# Replacements in a minibinder against a ribosomal subunit interface protein

The target is the ribosomal subunit interface protein from unclassified Betaproteobacteria.

Target sequence: MDLPLQITWRGIARSEGLEAAIREKAAKLQQLYERIVRCKVVVELAGRHKNQGNPYVVRVELKLPGSDITASGEHSEDVRVALRDAFEAARRRLQDFARGQRDAA

Starting binder sequence: SPERRELRRELLRDIRAARRLIVSLLASATPETIDAIDDIAADLKEAIAAKYKDISNAEFKLVLRAFNVDFDEIKRVREYFEDNQ

Predicted structure:
């Protein structure tokens, strides 16, 4: 995979399993749009004082030639659900961007 | 064509300048700055990709791959910091 991937962990320790899942999802985005410059993922466990609710949020940032896409899902009590939702949102925005590039060309 | 050769020359010059900056930043990297260096490298690559987006696909792939060594080194340095803190 020729796509640089940065993962930032906020309030949660690095996980090899989550890293592998993130890398797999990023690779699928690169298959969709080969001109992605860099993928950055922020995995955050919210540090608020609440002892319940949905503490995990994942943000995906795609740097593209002349543009940036940022997508996240809703907070979730399951980090893998937050990851899935963020990448699904990123994929949809990336598809819209790629379609606009072809139409403008 | 002369115009294409000059465009390629400018592209390579911009890449070399950006890569020199990344190397300089990595020489002073710390656990606190390594992610910012990654962001700067991505911004430099993106700016070059945007400036030259209308070039041939072969030349555009040159831009996409030109920084792979640098991103590999950033990753290596980050992993070193994580393993040795």
């Amino acid at each position: 995979m020729d796509l640089p991937l940065q993962i930032t962990w906020r309030g949660i320790a690095r996980s090899e399993g989550l890293e592998a899942a993130i890398r797999e999802k990023a690779a699928k985005l690169q298959q969709l749009y080969e001109r992605i410059v860099r993928c950055k993922v922020v995995v955050e466990l919210a540090g608020r004082h609440k002892n319940q609710g949905n503490p995990y949020v994942v943000r995906v940032e795609l740097k593209l030639p002349g543009s940036d896409i940022t997508a996240s899902g809703e907070h979730s009590e399951d980090v893998r659900v937050a990851l899935r939702d963020a990448f699904e949102a990123a994929r949809r925005r990336l598809q819209d961007f790629a379609r606009g590039q072809r139409d403008a060309a | 064509s002369p115009e294409r050769r000059e465009l390629r020359r400018e592209l390579l010059r911009d890449i070399r300048a950006a890569r020199r900056l990344i190397v300089s930043l990595l020489a002073s990297a710390t656990p606190e700055t390594i992610d910012a260096i990654d962001d700067i490298a991505a911004d430099l690559k993106e700016a070059i990709a945007a400036k030259y987006k209308d070039i041939s696909n072969a030349e555009f792939k040159l831009v996409l791959r030109a920084f792979n060594v640098d991103f590999d080194e950033i990753k290596r340095v980050r992993e070193y910091f994580e393993d040795n803190q």

All structures and effects on binding described here come from computational prediction, not from laboratory measurement.

## A42->Y/K45->V/K61->I/F71->W

With the starting design as the baseline, what does A42->Y/K45->V/K61->I/F71->W do to complex formation?

Complex formation is predicted to be strongly disfavoured. In the binder's helix 2, Y42 keeps alanine's contact with target R38 but trades target K63 for P4, and V45 loses lysine's hydrogen bond to the backbone of target V37. In helix 3, I61 gains packing against target D2, while W71 only grazes target P4, where F71 rests. No single replacement can be blamed, and none is kept.

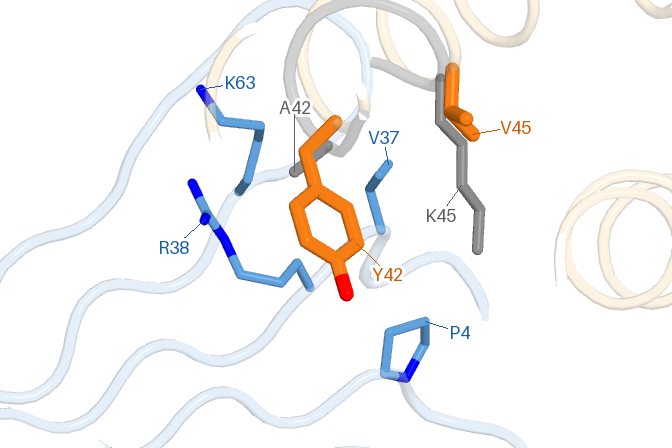
Binder replacements A42->Y/K45->V, with old side chains in gray, new ones in orange, and target P4, V37, R38 and K63 in blue. Only one of the repeated predictions is pictured each time, with dashes for its possible hydrogen bonds; the text goes by what most predictions agree on, which may be fewer bonds.

## R19->E/S24->R/E46->D/D70->K

How does the R19->E/S24->R/E46->D/D70->K variant fare against the baseline?

It fares far worse in the prediction, which finds no reliable complex. Of these binder residues, only E46 in helix 2 steadily touches the target in the baseline, lying against V37 and K63 and hydrogen bonding to the G66 backbone. A shorter acid may fit that site poorly, but the other replacements could also contribute.

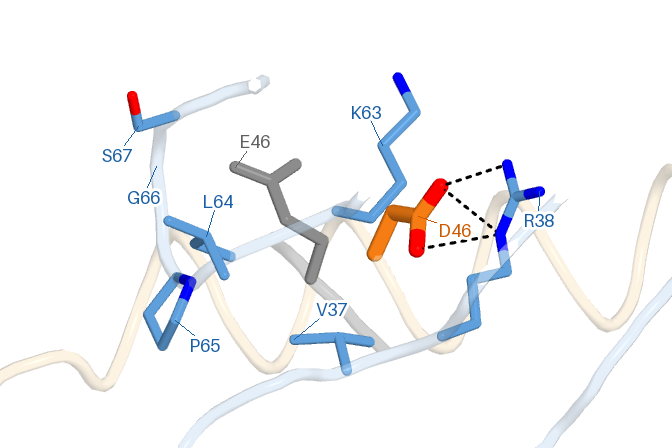
Binder replacement E46->D beside target V37, R38 and the stretch from K63 to S67.

## A42->V

Could A42->V boost the binder's affinity for the target?

No, predicted binding falls sharply. Binder A42 sits against target R38 and K63, whereas the valine variant cannot be placed with confidence. Valine branches right beside the backbone, which may suit neither helix 2 nor the space by these long, charged side chains.

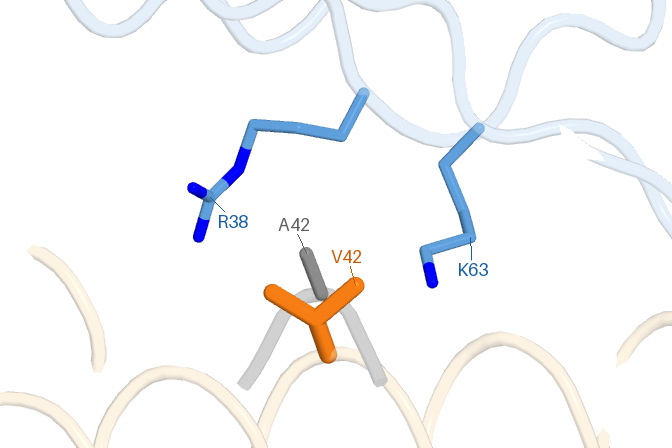
Binder replacement A42->V with target R38 and K63.

## A50->V

What effect does A50->V have on complex formation?

Complex formation is predicted to be favoured, and this variant becomes the baseline. Binder position 50, late in helix 2, meets target P65 both before and after, and valine probably covers the proline ring with more nonpolar surface. Nearby, binder E46 gains a salt bridge with target K63 and packing against L64.

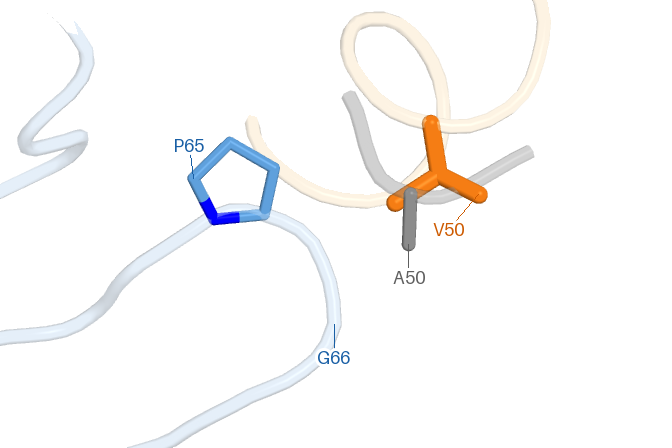
Binder replacement A50->V with target P65 and G66.

## N57->D

How does N57->D compare with the baseline?

It is predicted to fare worse. N57, in the binder's helix 3, hydrogen bonds to target R35. Aspartate might seem a natural partner for that arginine, but it ends up near target E34, where the two negative charges probably repel. Binder L64 also loses its contact with target R35.

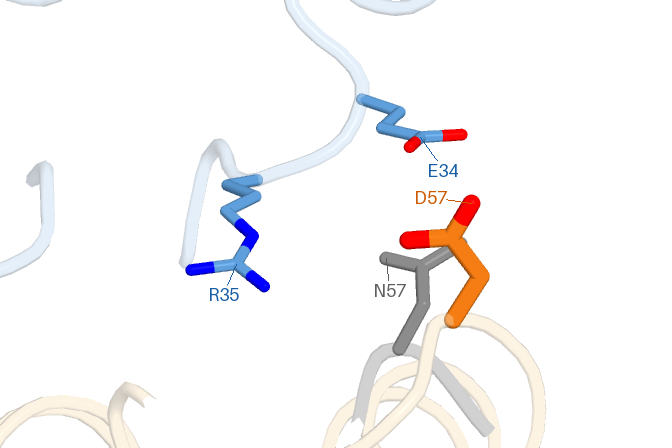
Binder replacement N57->D with target E34 and R35.

## A42->N

Could A42->N strengthen binding?

No, it is expected to weaken binding greatly. Alanine's packing against target R38 and K63 gives way to a complex too uncertain to interpret. Asparagine may fit poorly among this baseline's neighbouring side chains, but there are no new contacts to show why.

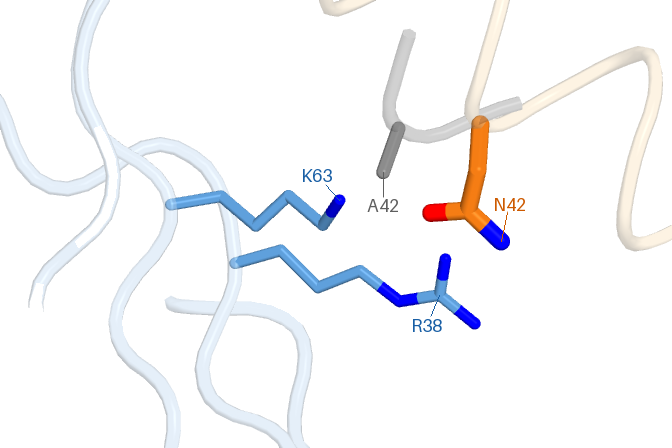
Binder replacement A42->N with target R38 and K63.

## A42->N/K45->L/E46->N/N57->A

What happens to complex formation with A42->N/K45->L/E46->N/N57->A?

It is predicted to be favoured, and all four replacements join V50 in the baseline. The binder shifts on the target. Its N42 hydrogen bonds to target R38, while L45 lies against target V37 without lysine's hydrogen bond. Binder N46 keeps only glutamate's bond to the target G66 backbone, and A57 touches target E34 instead of bonding to R35.

The backbones of binder A49 and Y52 now bond to target R35, and binder F60 gains contact with target E34. In exchange, binder D38 leaves target Q6, and binder D39 loses its salt bridges with target R38 and K40. No one replacement earns the credit, but since A42->N alone does badly, its effect evidently depends on its surroundings.

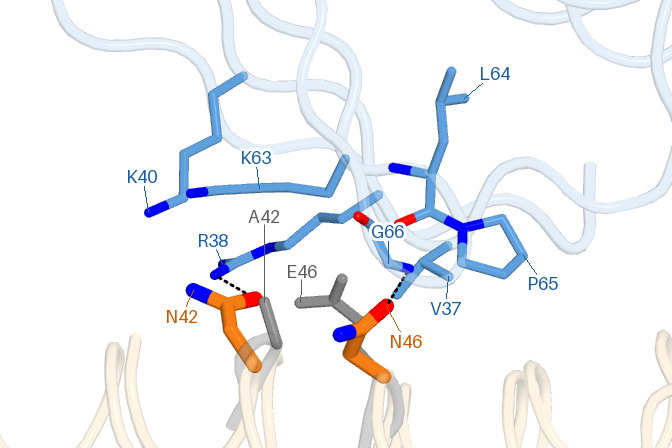
Binder replacements A42->N/E46->N with target V37, R38, K40 and K63 through G66.

## N42->G

How does the N42->G variant fare against the target?

It fares about equally in the prediction, so the baseline keeps N42. Glycine gives up the hydrogen bond and packing with target R38. New contacts may compensate: binder D38 bonds to target Q6, binder F60 meets target V37, and binder K75 pairs with target E19.

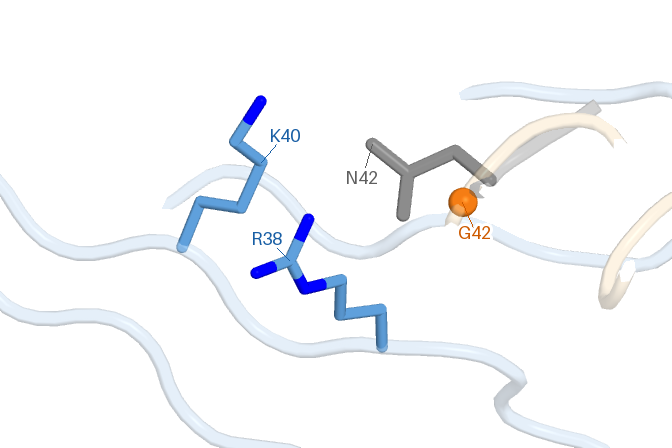
Binder replacement N42->G with target R38 and K40.

## F71->K

Could F71->K tighten the binder's hold?

No, modelled binding is much weaker. F71, in the binder's helix 3, lies against target P4 and R38, whereas lysine only brushes P4. Binder D38 and N42 also lose their polar bonds to target R38, and new contacts with target K63 do not make up for it. A flexible cation is probably a poor substitute for a flat ring beside proline and arginine.

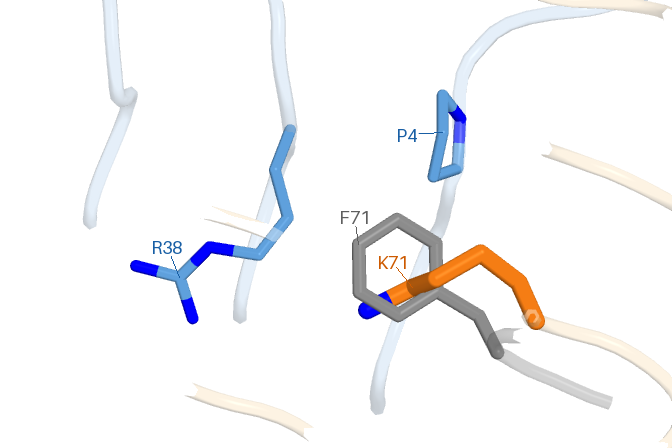
Binder replacement F71->K with target P4 and R38.

## F60->I

How does F60->I affect complex formation?

Complex formation is predicted to be heavily disfavoured. From helix 3, binder F60 spreads across target loop residues E34, R35 and I36. With isoleucine no dependable arrangement emerges, suggesting that the ring's breadth matters and hydrophobicity alone is insufficient.

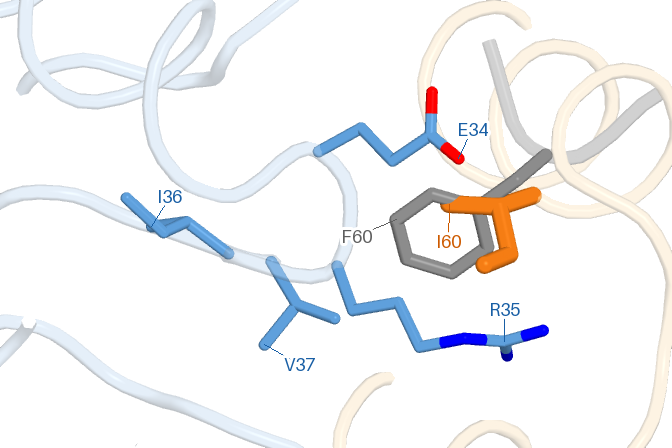
Binder replacement F60->I with target E34, R35, I36 and V37.

## L45->Q

How does L45->Q measure up to the baseline?

It is computed to fare worse. Glutamine keeps leucine's packing against target V37 and adds a hydrogen bond to its backbone. Binder F60 also reaches that valine, while binder K61 loses contact with target D2. These contacts do not clearly explain the decline, though the new bond may not repay the cost of stripping water from an amide.

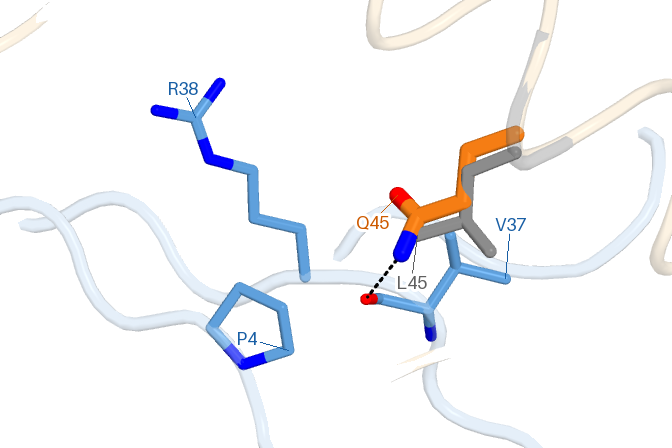
Binder replacement L45->Q with target P4, V37 and R38.

## N42->K

Could N42->K raise affinity?

No, predicted affinity drops steeply, and the binder finds no convincing placement. Where asparagine hydrogen bonds to target R38, lysine would bring a positive charge toward target R38 and K40, so repulsion is a plausible cause.

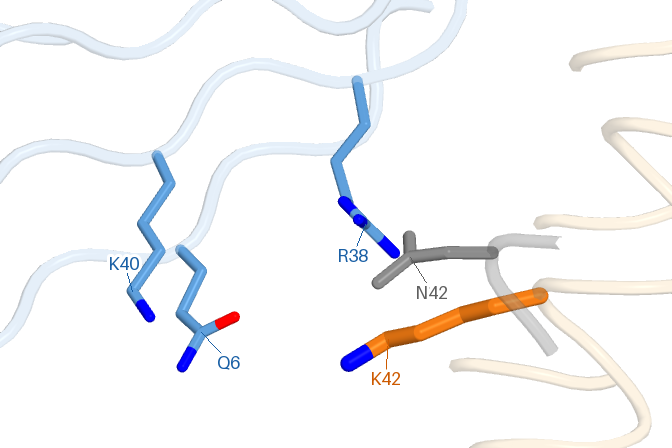
Binder replacement N42->K with target Q6, R38 and K40.

## I55->W

What does I55->W mean for complex formation?

The complex is predicted to be far less favourable. Both side chains at this binder loop position only skim target R35, but with tryptophan the backbone of binder Y52 loses its hydrogen bond to that arginine. The added bulk may disturb the loop without adding useful contact.

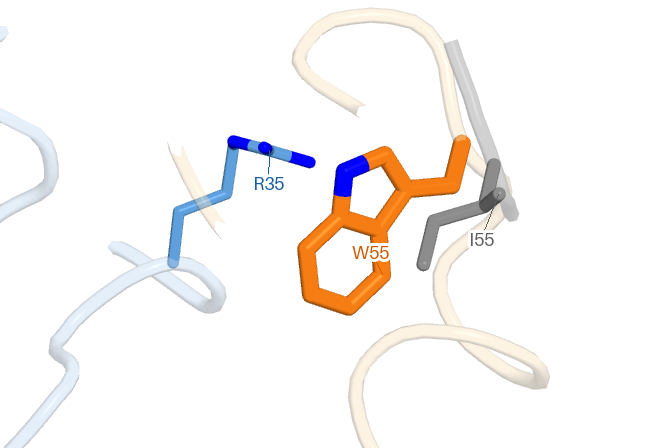
Binder replacement I55->W with target R35.

## A49->P/K53->R/N68->Q/E79->H

How does the A49->P/K53->R/N68->Q/E79->H variant fare?

It is predicted to fare much worse, with no trustworthy bound structure. In the baseline, binder A49 bonds through its backbone to target R35 and touches P65, while binder N68 bonds to the target D2 backbone and touches P4. Binder K53 and E79 make only faint contact. Proline may distort helix 2 and glutamine may overreach, but their effects cannot be separated.

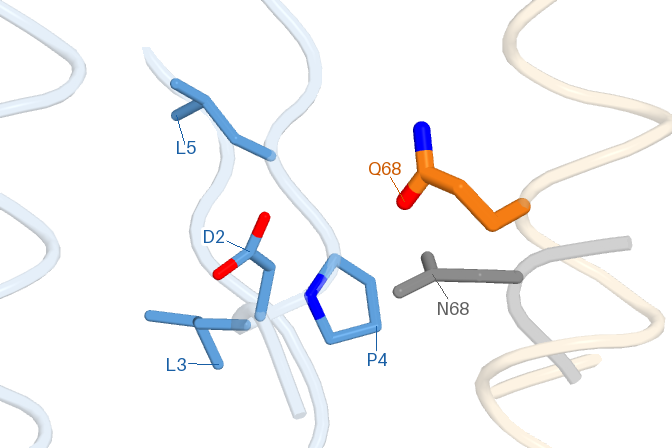
Binder replacement N68->Q with target D2, L3, P4 and L5.

## N42->Q

Could N42->Q boost binding?

Yes, binding is predicted to improve, and Q42 enters the baseline. Glutamine retains the hydrogen bond and packing with target R38, and adds a hydrogen bond to target K40 and packing against K63. Its extra methylene probably lets a neutral amide reach further across this basic patch.

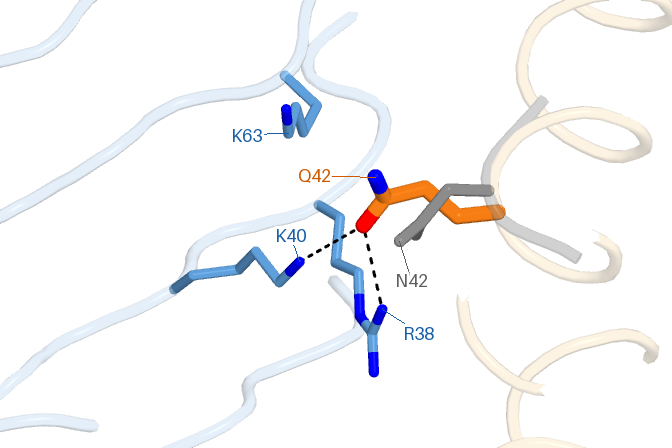
Binder replacement N42->Q with target R38, K40 and K63.

## N46->S/A49->Q/F60->E/E79->D

What is the outcome of N46->S/A49->Q/F60->E/E79->D for complex formation?

It is predicted to be strongly disfavoured, leaving the binder's position unresolved. In the baseline, binder N46 bonds to target G66, binder A49 meets target R35 and P65, and binder E79 pairs with target R14. F60->E removes the ring covering target E34 through I36 and puts an acid near E34. That is a plausible cause, though it is not tested alone.

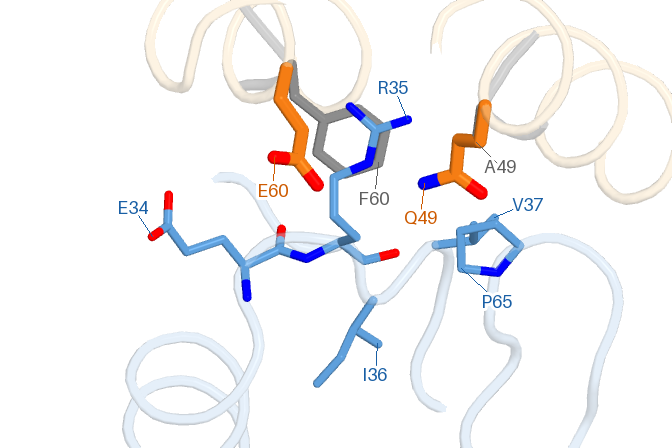
Binder replacements A49->Q/F60->E, laid onto the baseline's pose, with target E34 through V37 and P65.

## A42->Q/K45->L/E46->N/A50->V/N57->A

Which design comes out best overall?

The design carrying these five replacements is predicted to bind far better than the start, and its interface is modelled with confidence.

Final binder sequence: SPERRELRRELLRDIRAARRLIVSLLASATPETIDAIDDIAQDLLNAIAVKYKDISAAEFKLVLRAFNVDFDEIKRVREYFEDNQ

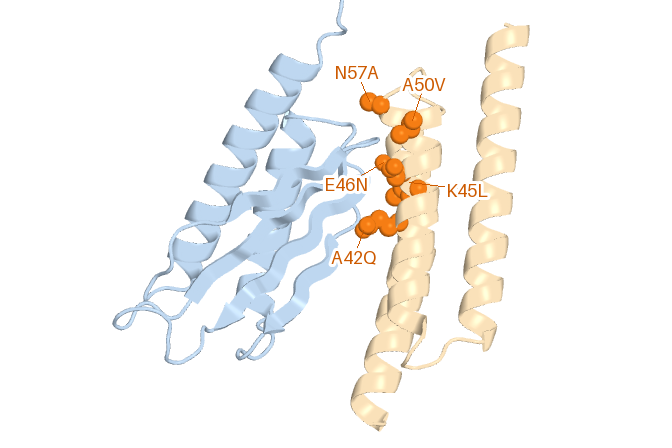
The whole final complex, with the target in pale blue, the binder in pale orange, and side chains that differ from the start as orange spheres.

What does this target want from a binder?

Along binder helix 2, the predictions favour acidic or neutral polar partners for the target's basic strand residues: D38 for target R38, and Q42 for target R38, K40 and K63. They favour nonpolar side chains further along, with L45 on target V37 and A49 and V50 on target P65. Binder N46 bonds to the target G66 backbone, and the backbones of binder A49 and Y52 hold target R35.

On helix 3, they favour phenylalanine at both 60 and 71, covering the target's E34 to I36 loop and its P4 and R38, respectively. Binder K61, L64, R65 and N68 engage the target around D2 and P4, and binder E79 pairs with target R14.

The predictions argue against lysine at binder positions 42 or 71, isoleucine at 60, glutamine at 45 and tryptophan at 55, and, before the pose shifts, against valine at 42 and aspartate at 57. Position 42 is best judged together with its neighbours, since a replacement disfavoured alone can belong to a favoured combination.